A protein surface rich in threonine and charged side chains offers little grease to bury, so a binder must make the most of small nonpolar patches while replacing the hydrogen bonds that water would otherwise supply. That was the problem posed by this site of strands and loops on a FimD/PapC C-terminal domain-containing protein from Morganellaceae. All structures and changes in binding described here were predicted, not measured.

Target: MKKGYKLLITLKTPDNKEIPLGAKATMGGDTEYLVSNFNTLYFIADKEKGDIRVTWKQDGNMQQCIIRYDITGTLPTNGIYITKLNCQREI

Starting nanobody: QVQLVESGGGPVEAGGSLRLSCAASGRTSSIKTMAWFRQAPGKEREFLSVLYWRTGSTSIADSVKGRFTMSRDPAKITVYLQMNGLKPEDTAVYYCAADKEYILGPITGSYLYDDWGQGTQVTVSS

Residues are numbered sequentially along each chain, not by an antibody scheme. The starting nanobody engaged the target mainly through CDR3, with some contact from CDR2. Each design added mutations to the current lead, the best binder predicted so far.

## Design 1: R54W and D99L

With R54W in CDR2 and D99L in CDR3, the nanobody was predicted to bind worse. R54 had hydrogen-bonded to the backbone of target L75, and D99 had formed a salt bridge with target K84. Leucine cannot pair charges, a plausible cost, but the complex was too uncertain to show either new side chain's contacts.

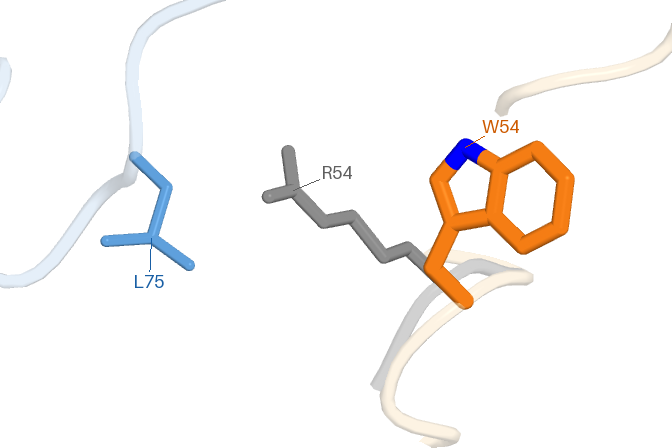
R54W near target L75, with the variant laid onto the earlier pose, the old side chain gray, the new one orange and the target blue. Dashes in these pictures mark polar contacts in a single prediction; the text goes by what most predictions agree on, which may be fewer bonds.

## Design 2: L104H and L112Y

The CDR3 mutations L104H and L112Y together ranked lower. L104 had rested against target I71 and T83, and L112 against target K12 and N86, both also making backbone hydrogen bonds. No reliable pose emerged, though polar rings may have fitted these spaces less well than leucines.

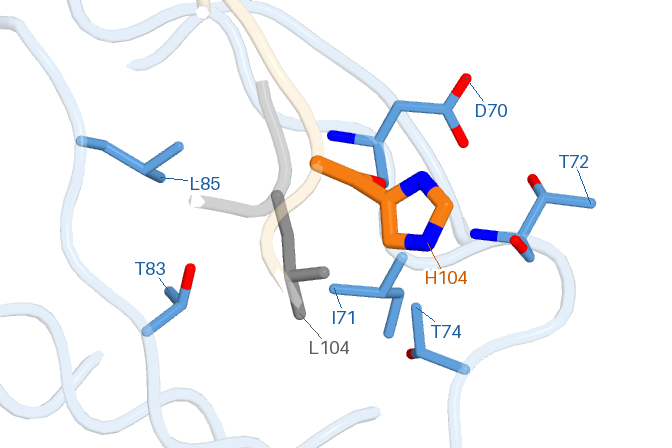
L104H among target D70, I71, T74 and T83.

## Design 3: P106L

P106L, in CDR3, underperformed in silico. The proline had lain against target R68, while the leucine could not be placed with confidence. Because proline restricts the backbone, replacing it may have loosened a useful loop shape.

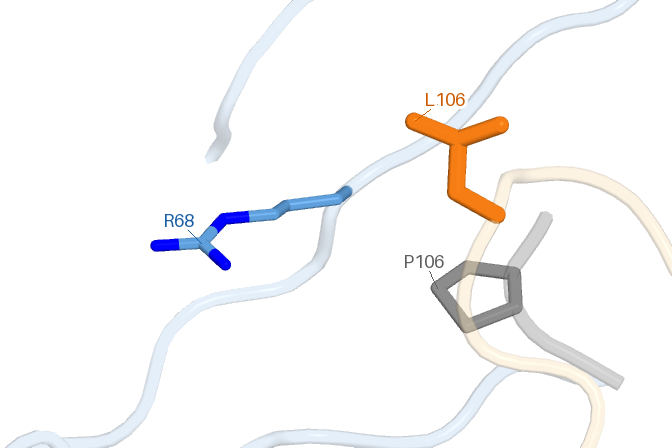
P106L beside target R68.

## Design 4: I103Q and Y111I

Combining I103Q and Y111I in CDR3 gave a design expected to be a weaker binder. I103 had only grazed target T83 and K84, whereas Y111 had covered target K12, T13 and P14 and hydrogen-bonded to N86. The new contacts were unresolved, and neither mutation could be singled out.

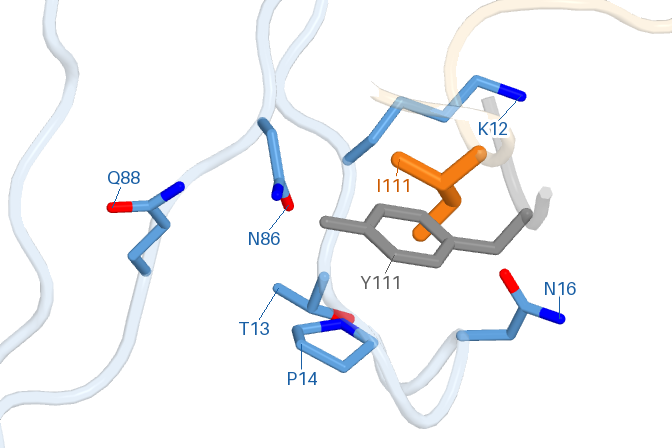
Y111I near target K12, T13, P14 and N86.

## Design 5: E101V and I103L

E101V with I103L, both in CDR3, came out behind in the prediction. E101 had hydrogen-bonded to target T10 and leaned on K84, which the binder's I103 also brushed. Valine's side chain cannot make that bond, but without a trustworthy pose the cause stayed open. The starting nanobody remained the current lead.

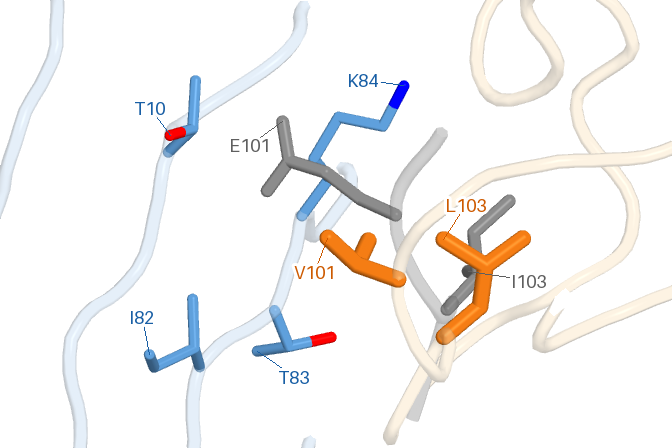
E101V and I103L with target T10, I82, T83 and K84.

## Design 6: I107E

I107E, in CDR3, was predicted to bind better and became the current lead. The isoleucine had made no lasting contact, and the glutamate only skimmed target R68 and N86, perhaps benefiting from the arginine's positive charge. Elsewhere, binder Y52, T55 and I103 settled against target T74, L75 and K84, respectively, while binder E101 lost its bond to T10 and D114 its salt bridge to K84. The gain may therefore have been partly indirect.

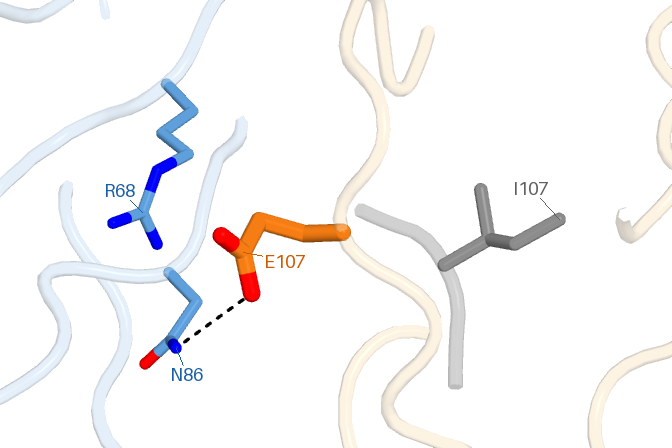
I107E near target R68 and N86.

## Design 7: D99P and L112V

The CDR3 pair D99P and L112V ranked far lower. D99 had paired with target K84, and L112 had fitted against target K12 and L85. The variant had no dependable pose, but proline removes the charge and constrains the backbone, while valine shortens the nonpolar reach; either could have mattered.

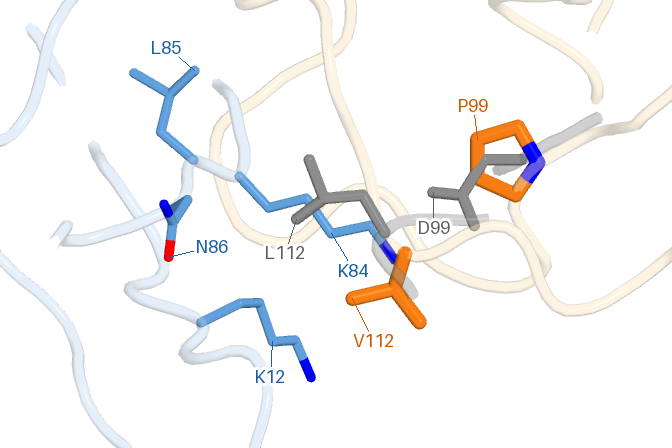
L112V and D99P, laid onto the earlier pose, with target K12, K84, L85 and N86.

## Design 8: I103L

On its own, I103L was predicted to bind far worse. In the current lead this CDR3 isoleucine pressed against target K84; where leucine sat was uncertain. The two are isomers, so branching next to the backbone may have helped hold the loop extended. That would also fit designs 4 and 5, which both lost this branch.

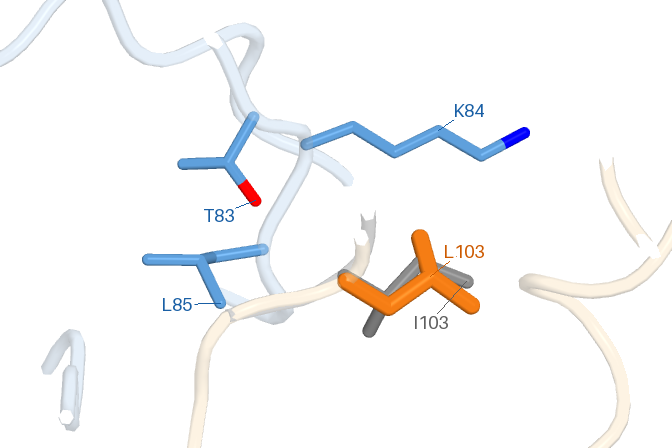
I103L beside target T83, K84 and L85.

## Design 9: K100D

K100D, a charge reversal in CDR3, left the ranking about the same and was not kept. Neither side chain touched the target consistently, which probably explained why such a large chemical change mattered so little.

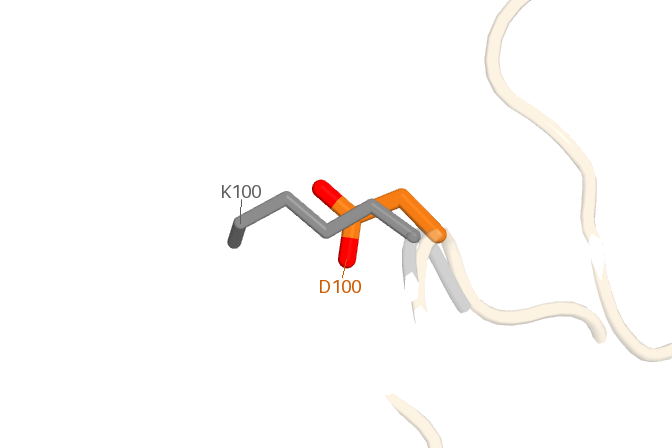
K100D, with no target residue close enough to be drawn.

## Design 10: G105R and Y111N

G105R and Y111N, both in CDR3, outperformed the current lead in silico and were carried forward. Where glycine had made only glancing contact, R105 hydrogen-bonded to the backbone of target R68 and lay against L85. N111 gave up the tyrosine's broad packing but bonded to target N86 and the T13 backbone. Other contacts shifted too, with binder L104 losing its backbone bond to target D70. Either mutation could have supplied the gain.

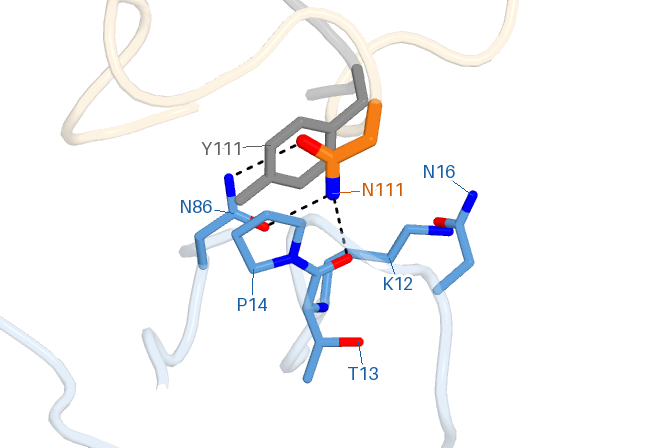
Y111N among target K12, T13, P14 and N86.

## Design 11: S57Y

With S57Y in CDR2, the nanobody was expected to be a stronger binder, and it became the current lead. Serine had made no stable contact, whereas the tyrosine lay over target T72 and G73. Glycine leaves its backbone accessible, which probably suited a flat ring. Binder Y52 and T55 also gained contacts on this target loop, although binder R54 let go of L75 and P76.

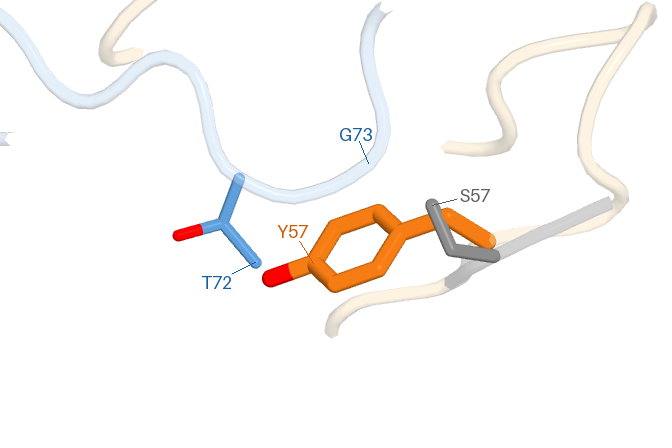
S57Y at target T72 and G73, with the old binder laid onto the new pose.

## Design 12: Y57R and N111Y

Y57R in CDR2, together with the CDR3 reversion N111Y, came out behind in the prediction. R57 found no steady partner, and binder Y52 and T55 lost contacts around target G73. Y111 recovered its packing from target K12 to P14 but lacked the asparagine's hydrogen bonds. The loosened CDR2 contact was a plausible cause, though this design did not isolate it.

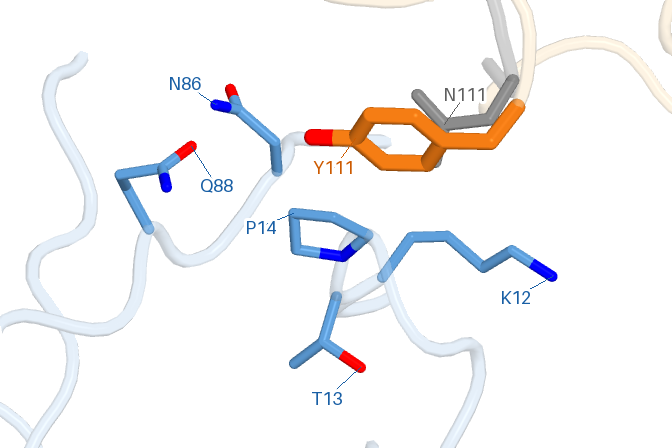
N111Y near target K12, T13, P14 and N86.

## Design 13: E101V and Y102L

The neighbouring CDR3 mutations E101V and Y102L ranked higher, and both were kept. V101 spread across target I82, T83 and K84, where glutamate had met only K84. L102 lost the tyrosine's bond to target L75 but still touched T74, and its backbone now paired with I82 as well as K84. Compact nonpolar residues may have let the loop lie closer along this strand. The result also pointed to I103L as the likelier liability in design 5.

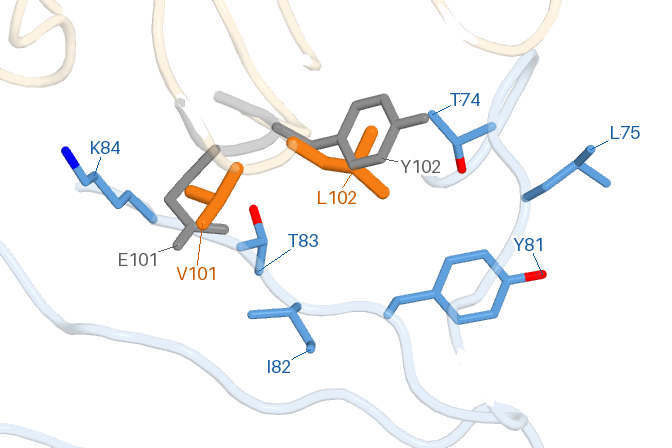
Y102L and E101V with target T74, L75, I82, T83 and K84.

## Design 14: N111F

N111F was predicted to bind about as well as the current lead and was not adopted. It exchanged hydrogen bonds to target T13 and N86 for ring packing against K12, T13, P14 and N86. At this CDR3 position, the two kinds of contact appeared roughly interchangeable.

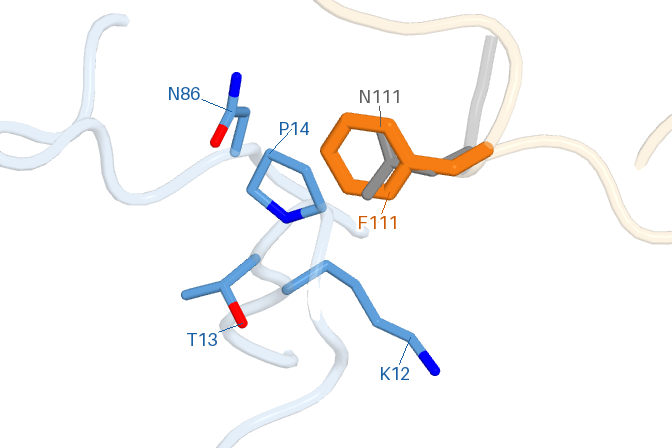
N111F beside target K12, T13, P14 and N86.

## Design 15: T108R

T108R, in CDR3, came out roughly level in the prediction, so threonine stayed. Both residues bonded to target N86 through their own backbone, which may explain the tolerance. The arginine brought positive charge close to target R68, and binder L104 and N111 lost bonds to T83 and T13, yet no clear penalty followed.

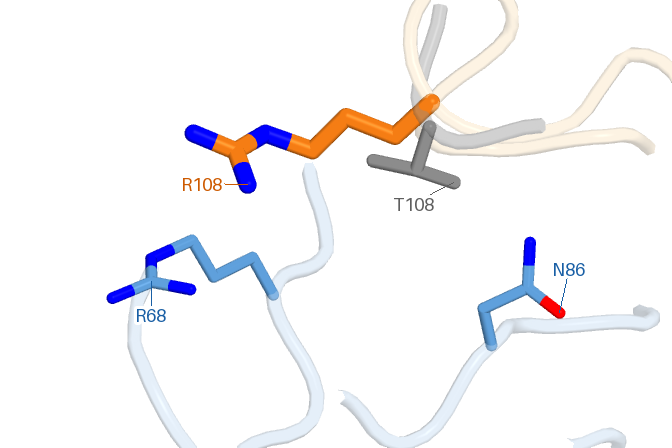
T108R near target R68 and N86.

## Design 16: Y52I

The CDR2 mutation Y52I underperformed in silico and was dropped. Tyrosine and isoleucine both rested on target T74, so the contacts did not explain the difference.

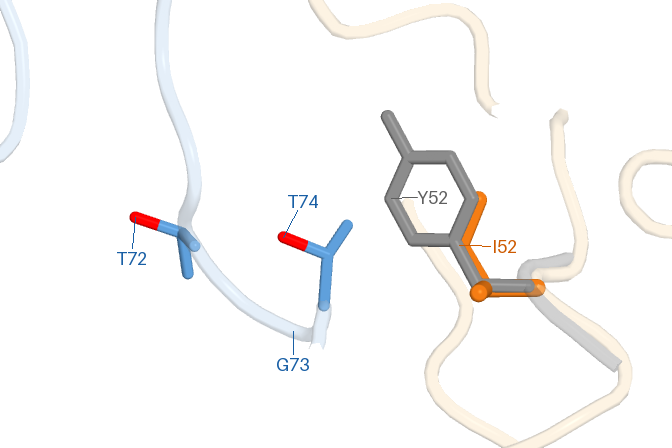
Y52I beside target T72, G73 and T74.

## The final design and what the target favors

The best design overall was design 13, which carried S57Y, E101V, Y102L, G105R, I107E and Y111N. It ranked far above the starting nanobody, and its interface was predicted with confidence.

Final nanobody: QVQLVESGGGPVEAGGSLRLSCAASGRTSSIKTMAWFRQAPGKEREFLSVLYWRTGYTSIADSVKGRFTMSRDPAKITVYLQMNGLKPEDTAVYYCAADKVLILRPETGSNLYDDWGQGTQVTVSS

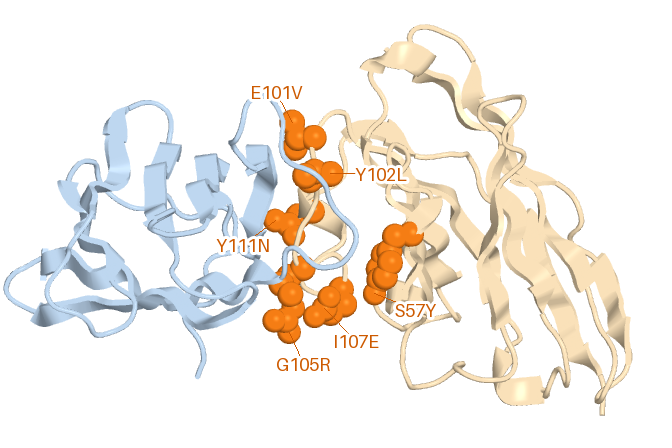
The final complex, with the target pale blue, the binder pale orange and side chains that differ from the start as orange spheres.

The predictions favor a CDR3 that pairs its backbone with the target's strands, through L102 at target I82 and K84 and through L104 at target D70. Around that pairing they favor aliphatic side chains at binder positions 101, 102, 104 and 112, isoleucine at 103 and proline at 106, with the acidic D99 and D114 meeting target K84. Arginine at 105 and glutamate at 107 appear to suit the region around target R68. Among these, only positions 103, 106 and 107 were tested alone. In CDR2, the predictions favor tyrosines at 52 and 57 against the target loop from T72 to T74.

Binder positions 100 and 108 seem more forgiving, and 111 accepts asparagine or phenylalanine. The predictions argue against leucine at 103 or 106 and isoleucine at 52 and, less certainly because the mutations came in pairs, against removing the charge at 99, the ring at 57 or the leucines at 104 and 112.